Scientist: The target is a bacterial MmcQ/YjbR family DNA-binding protein.

Target sequence: MVPRTPKAHPQREAFLAFALTLPEAWEDFPWGESVAKVKKKVFVFFGVELSGALKLCVKLPASGREALELDEAEPAGYGLGKSGWVVIEYGPKEKADPDQVRDWILESYCAVAPKALAAQVE

Starting minibinder: SLFDKMIETAEDMGGEEAEKFKSALEEAKRADREEQRRLIRQMKKEFPGFYSLFESGFERILQ

Predicted complex (target, then binder):
């Protein structure tokens, strides 16, 4: 019964499309929410954004500490991002830096993908 | 099952915090319905960030 066309953030589709260009990346809906996977592993949680916000979660072993200095970012778990997973949220009217988000998606992909696949995009 | 999908995802995410969340999911999966509801509410308090990533799954289970 939830409307299928909530106000999606203008940039959501482009970041999802970028994630799916990565080697053997695919989209899954394990509990109805969109995730990008390589093999069995999630490298981006996109979720369902009914408010028009862009909210995504990525694994950032290299950039996570710097990313967490941003107001839009917070760790997914406790311990100041020790899991490496960072939640990043942009409000409906906020514009994400597309180069920054693409770099984060790529870092996350390389963190979870098999080495041979990660090497193709490094 | 939804629990199995969530457990697999938490395992793949890795790290000490995700492992604790995975263990909580495994406990909730084994519990009867009443205890399961209590454990899921506890997970929301203990792991708010991870809980939010799986929230639609928990909502379906709690229905």

Colleague: Every structure and binding effect we discuss is a computational prediction, not a measurement.

Scientist: In the first round, how does tyrosine in place of the binder's Glu17 affect the favourability of binding?

Colleague: It is predicted to go down. Glu17 rests against the target's loop residues Gly77 and Tyr78. Tyrosine keeps those contacts, reaches Gly79 and hydrogen-bonds to Tyr78's backbone, so extra contact alone seems insufficient.

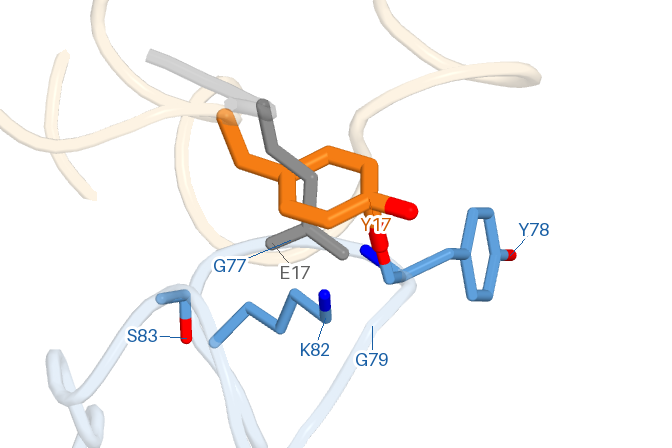
Tyrosine in place of Glu17 near target Gly77, Tyr78 and Gly79, with the old side chain gray, the new orange and target residues blue. Only one of the repeated predictions is pictured each time, with dashes for its possible hydrogen bonds; the discussion ignores those that don't recur across predictions.

Scientist: Aspartate in place of Phe54 would impair recognition. True?

Colleague: True, predicted recognition suffers greatly. Phe54 lies against the target's Trp31, and the variant has no reliable pose. A charge is probably a poor substitute for that nonpolar contact.

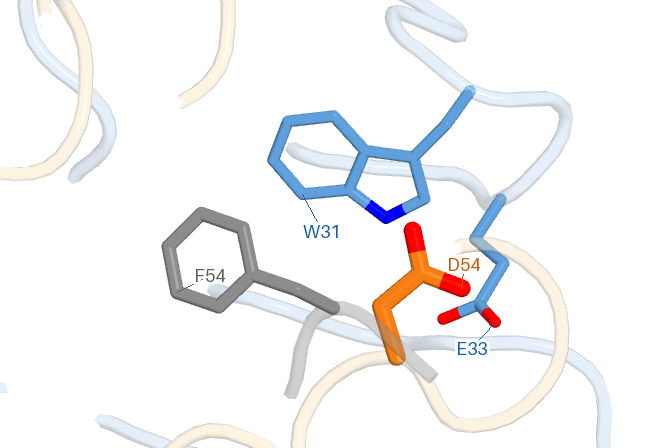
Aspartate in place of Phe54, laid onto the earlier pose, near target Trp31 and Glu33.

Scientist: Would isoleucine in place of Gly49 mature affinity?

Colleague: Yes, predicted affinity rises. Glycine only grazes the target's Ala76, whereas isoleucine packs against it, apparently outweighing a lost backbone hydrogen bond between binder Phe50 and Ala76. This becomes the template, the design later edits build on.

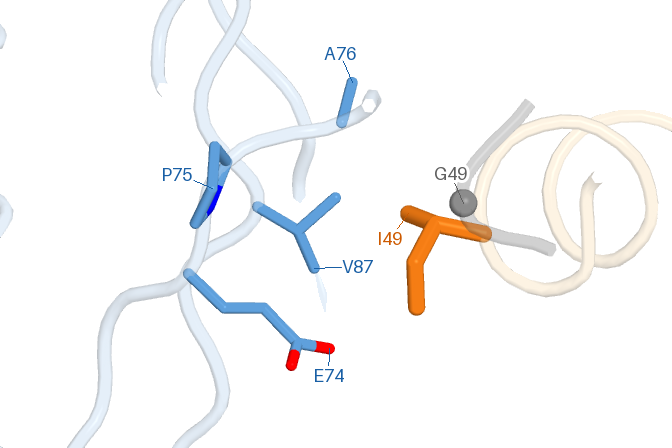
Isoleucine in place of Gly49 near target Glu74, Ala76 and Val87.

Scientist: Does alanine in place of Glu46 make a stronger binder than the template?

Colleague: No, it is modelled as weaker. Both residues merely brush the target's Tyr78. Binder Phe54 loses contact with target Phe45, but binder Glu8 gains a salt bridge to target Lys40, leaving the cause unclear.

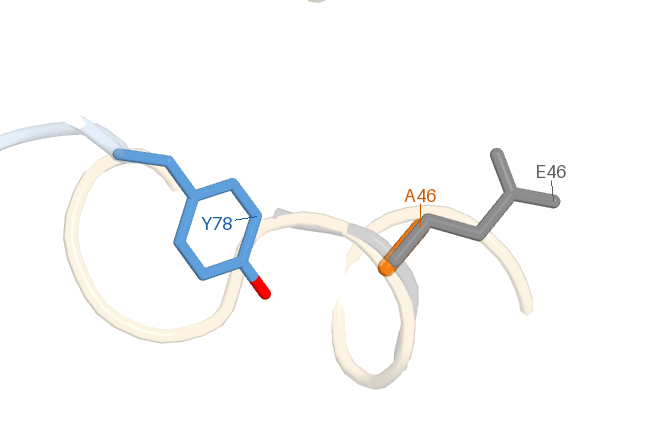
Alanine in place of Glu46 near target Tyr78.

Scientist: How does binding respond to alanine in place of Glu17?

Colleague: Its computed favourability goes up. Alanine gives up a hydrogen bond glutamate now makes to the target's Tyr78 backbone, but still touches Gly77 and Tyr78, while binder Ile49 gains target Glu74. A small side chain may let the helix settle closer. The template takes this edit.

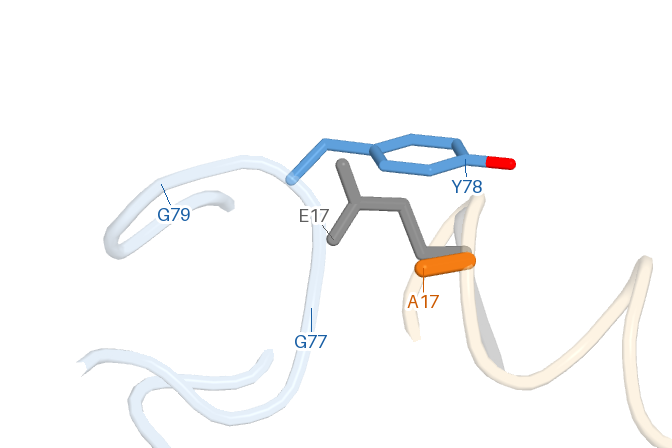
Alanine in place of Glu17 near target Gly77 and Tyr78.

Scientist: Is it true that aspartate in place of Glu55 would impair recognition?

Colleague: Yes, severely, in the prediction. Glutamate hardly meets the target's Glu33, but the shorter aspartate sits near both Glu33 and the target's Glu49, suggesting repulsion. The binder's first helix also rearranges its contacts, with Leu2 leaving target Trp31 and Met13 leaving target Phe45.

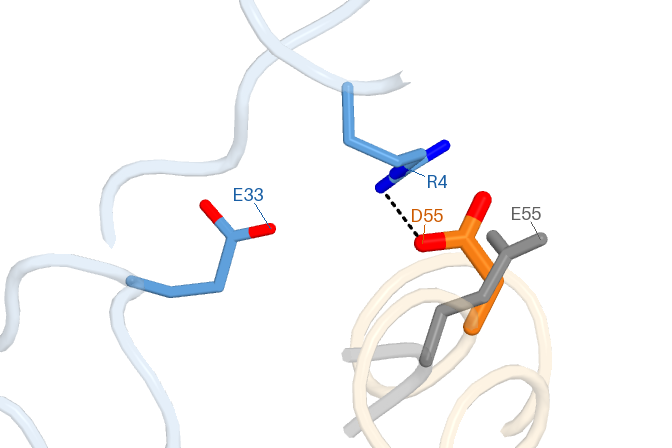
Aspartate in place of Glu55 near target Arg4 and Glu33.

Scientist: Is isoleucine in place of Met13 an affinity-maturing edit?

Colleague: No, it erodes predicted affinity sharply. Met13 nestles against the target's Phe45 and Trp85, and its backbone hydrogen-bonds to Trp85. Isoleucine yields no dependable pose, perhaps because a branched chain cannot follow methionine's path.

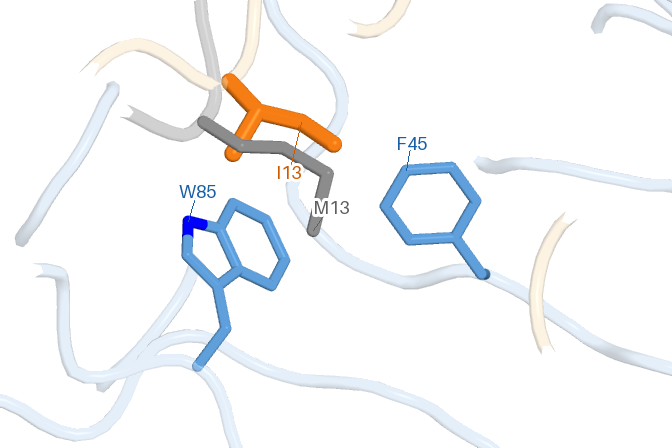
Isoleucine in place of Met13 near target Phe45 and Trp85.

Scientist: With aspartate in place of Ile49, is the binder stronger?

Colleague: No, it is expected to be much weaker. Packing against the target's Glu74 and Ala76 gives way to a negative charge beside Glu74, which probably repels it. The backbone of binder Ser56 also loses its hydrogen bond to target Glu33.

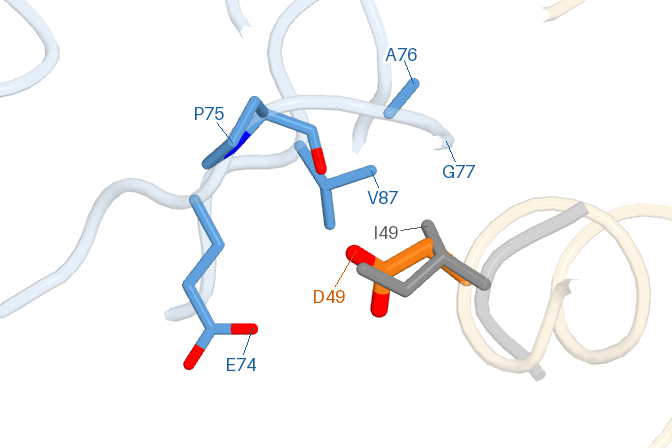
Aspartate in place of Ile49 near target Glu74 and Ala76.

Scientist: What does tyrosine in place of Met13 do to binding?

Colleague: Predicted favourability drops steeply, again without a trustworthy pose. Since neither a branched chain nor a ring serves, the target's Phe45 and Trp85 seem to prefer something slender and flexible.

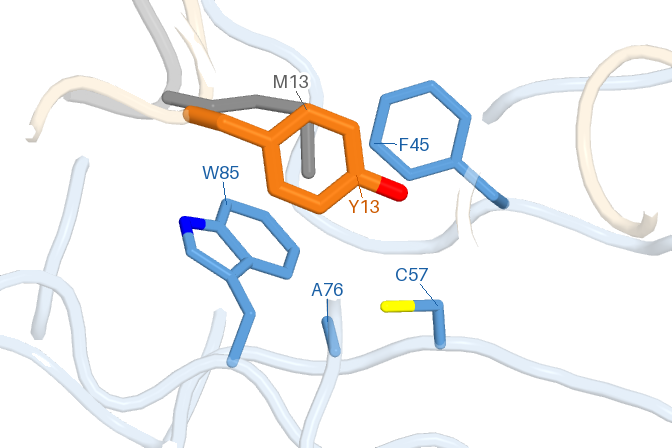
Tyrosine in place of Met13 near target Phe45, Cys57 and Trp85.

Scientist: Asparagine in place of Asp12 would impair recognition. True?

Colleague: True, modelled recognition is far poorer. Asparagine still touches the target's Lys41 and adds a hydrogen bond to Lys40's backbone, while binder Phe54 loses target Phe45. Removing a negative charge beside these lysines may be the cost.

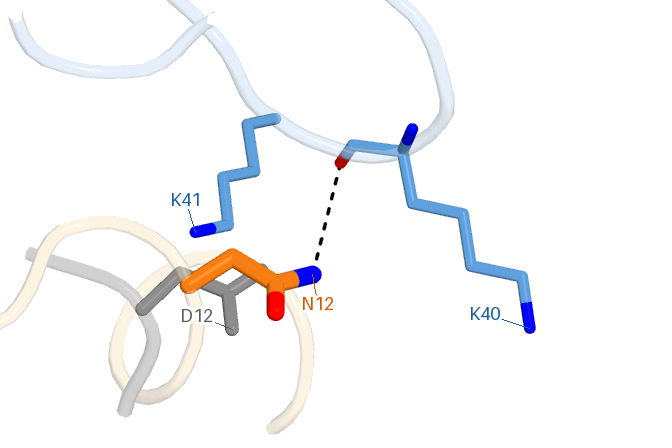
Asparagine in place of Asp12 near target Lys40 and Lys41.

Scientist: Would arginine in place of Glu16 mature affinity?

Colleague: No, predicted affinity stays about flat. Either residue leans on the target's Tyr78, so the sign of the charge seems to matter little. The template keeps glutamate.

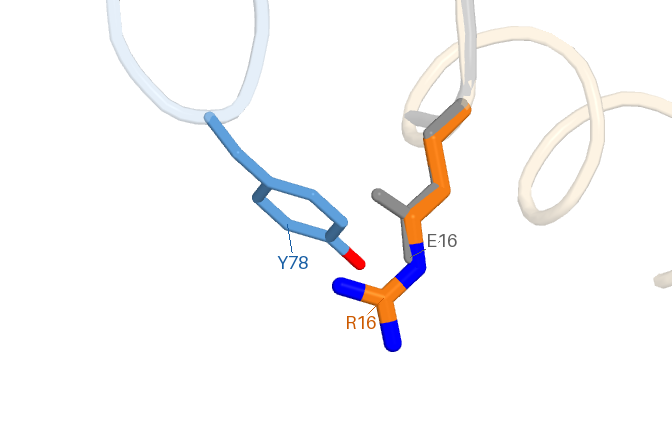
Arginine in place of Glu16 near target Tyr78.

Scientist: Does histidine in place of Ala17 bind more strongly than the template?

Colleague: No, more weakly, by prediction. It retains the target's Gly77 and Tyr78 and hydrogen-bonds to Tyr78's backbone. As with tyrosine, that bond may not pay for the added bulk.

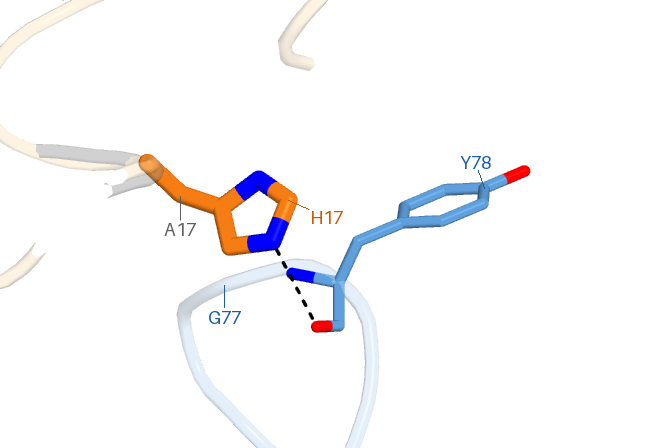
Histidine in place of Ala17 near target Gly77 and Tyr78.

Scientist: How favourable is binding with arginine in place of Ala17?

Colleague: Far less so, as computed. Arginine touches the same target residues, Gly77 and Tyr78, so contacts don't explain the drop. Its length or charge may suit this loop poorly.

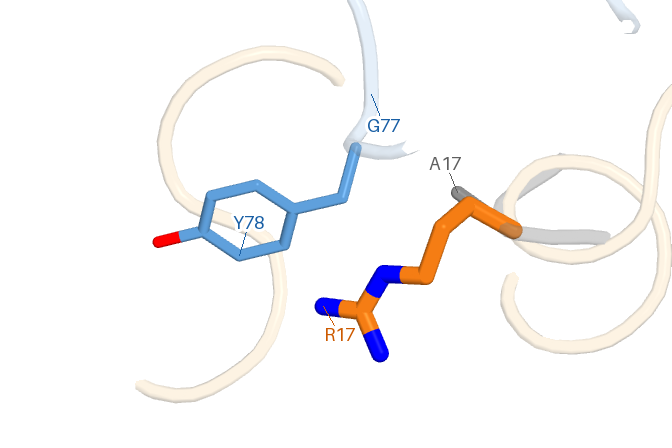
Arginine in place of Ala17 near target Gly77 and Tyr78.

Scientist: Leucine in place of Phe50, together with methionine in place of Phe54, would impair recognition. True?

Colleague: Not true; predicted recognition improves. On the target, Leu50 keeps Ala76 but releases Gly77, and Met54 keeps Trp31 but releases Phe45. Binder Ile49 now reaches target Val87. Slimmer nonpolar side chains may seat the helix better, though neither edit can be credited alone. Both enter the template.

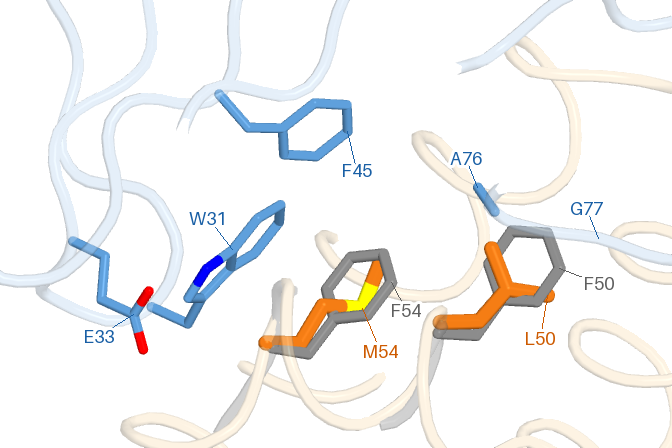
Leucine in place of Phe50 and methionine in place of Phe54 near target Trp31, Phe45, Ala76 and Gly77.

Scientist: Does affinity mature with threonine in place of Asp12 plus isoleucine in place of Met54?

Colleague: No, it is predicted to erode badly. The new residues still touch the target's Lys41 and Trp31, respectively. However, binder Leu53 shifts from target Phe45 to Val87, and binder Ser56 loses its packing and backbone hydrogen bond with target Glu33. Lost charge, added branching or both could be responsible.

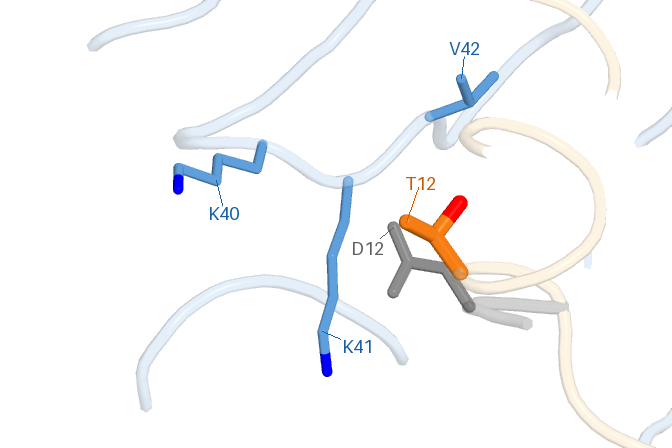
Threonine in place of Asp12 near target Lys40, Lys41 and Val42.

Scientist: Is the variant with glutamine in place of Ala17 a stronger binder?

Colleague: No, it is computed to be weaker. Glutamine keeps the target's Gly77 and Tyr78, but binder Glu16 loses Tyr78. This again suggests that larger residues hold the helix away from the loop.

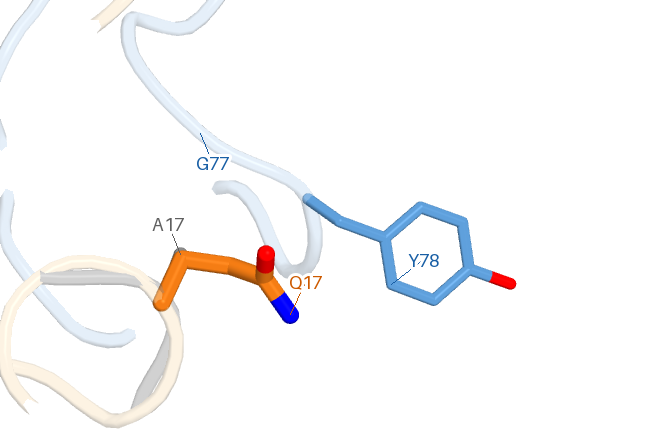
Glutamine in place of Ala17 near target Gly77 and Tyr78.

Scientist: How does lysine in place of Leu53 affect binding?

Colleague: Predicted favourability falls a long way. Leu53 sits on the target's Phe45 and Cys57, with its backbone hydrogen-bonded to Trp31. Lysine leaves no convincing pose, probably because this nonpolar patch cannot accommodate a charge.

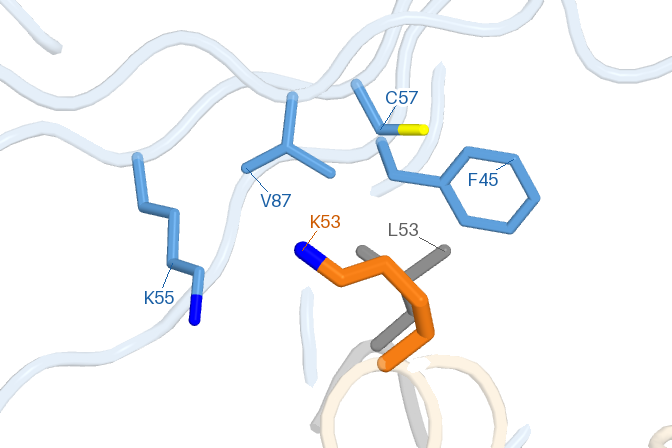
Lysine in place of Leu53 near target Phe45, Lys55 and Cys57.

Scientist: Methionine in place of Ile49 would impair recognition. True?

Colleague: Not true; modelled recognition holds about steady. Both residues contact the target's Glu74, Ala76 and Val87, so nonpolar bulk seems to matter more than exact shape. Isoleucine stays.

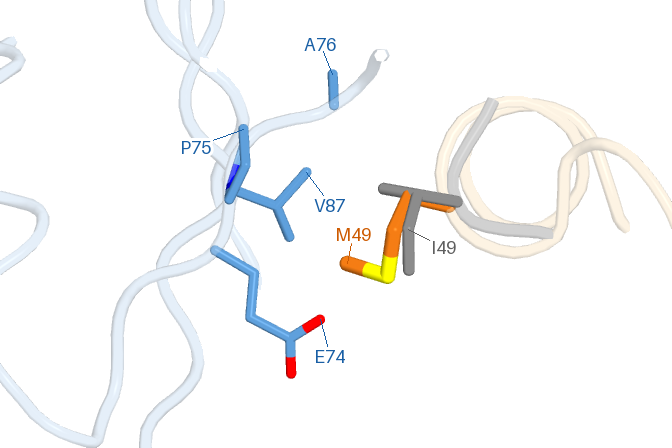
Methionine in place of Ile49 near target Glu74, Ala76 and Val87.

Scientist: Would glutamine in place of Met54 count as affinity maturation?

Colleague: No, expected affinity falls sharply. Glutamine is similar in size and still touches the target's Trp31, but its polar amide probably loses favourable contact with water when set against that ring.

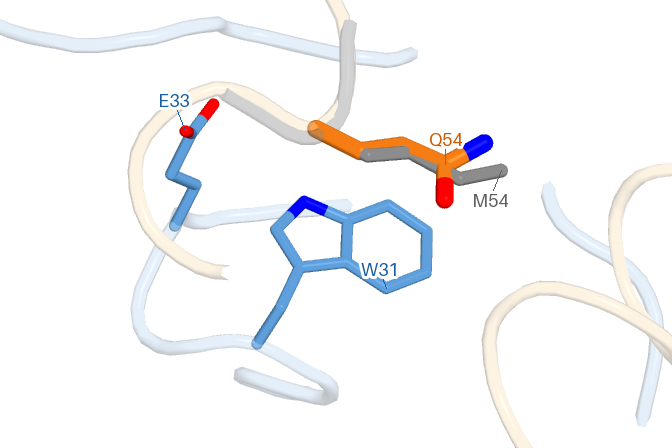
Glutamine in place of Met54 near target Trp31 and Glu33.

Scientist: Which design is best overall?

Colleague: The template carrying Ala17, Ile49, Leu50 and Met54. It is predicted to bind far better than the start, with a confidently modelled interface.

Final sequence: SLFDKMIETAEDMGGEAAEKFKSALEEAKRADREEQRRLIRQMKKEFPILYSLMESGFERILQ

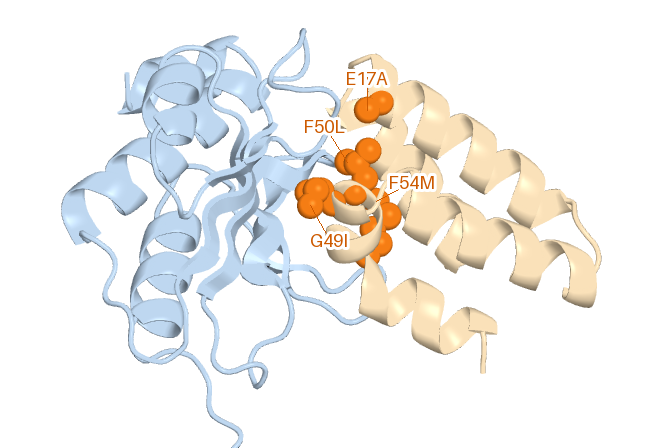
The whole final complex, with the target pale blue, the binder pale orange and side chains differing from the start as orange spheres.

Scientist: What does this target want from a binder?

Colleague: The predictions favour a nonpolar centre: the binder's flexible Met13 against target Phe45 and Trp85, Leu53 against Phe45 and Cys57, and Met54 against Trp31. Binder Leu2, Met6 and Thr9 also cover Trp31, and Ser56 hydrogen-bonds to target Glu33, though these positions go untested.

Around the target's Ala76, they favour isoleucine or methionine at binder position 49, with leucine at 50, tried only alongside Met54. Binder position 17 does best with a small alanine against the target's Gly77 and Tyr78, while 16 tolerates either charge. Binder Asp12, beside target Lys41, is worth keeping, as are Glu46 and Glu55.

On the binder, they disfavour bulk at 17, branching or a ring at 13, lysine at 53, polar residues at 54, and aspartate at 49 or 55, close to the target's glutamates. An added hydrogen bond does not by itself promise better predicted binding.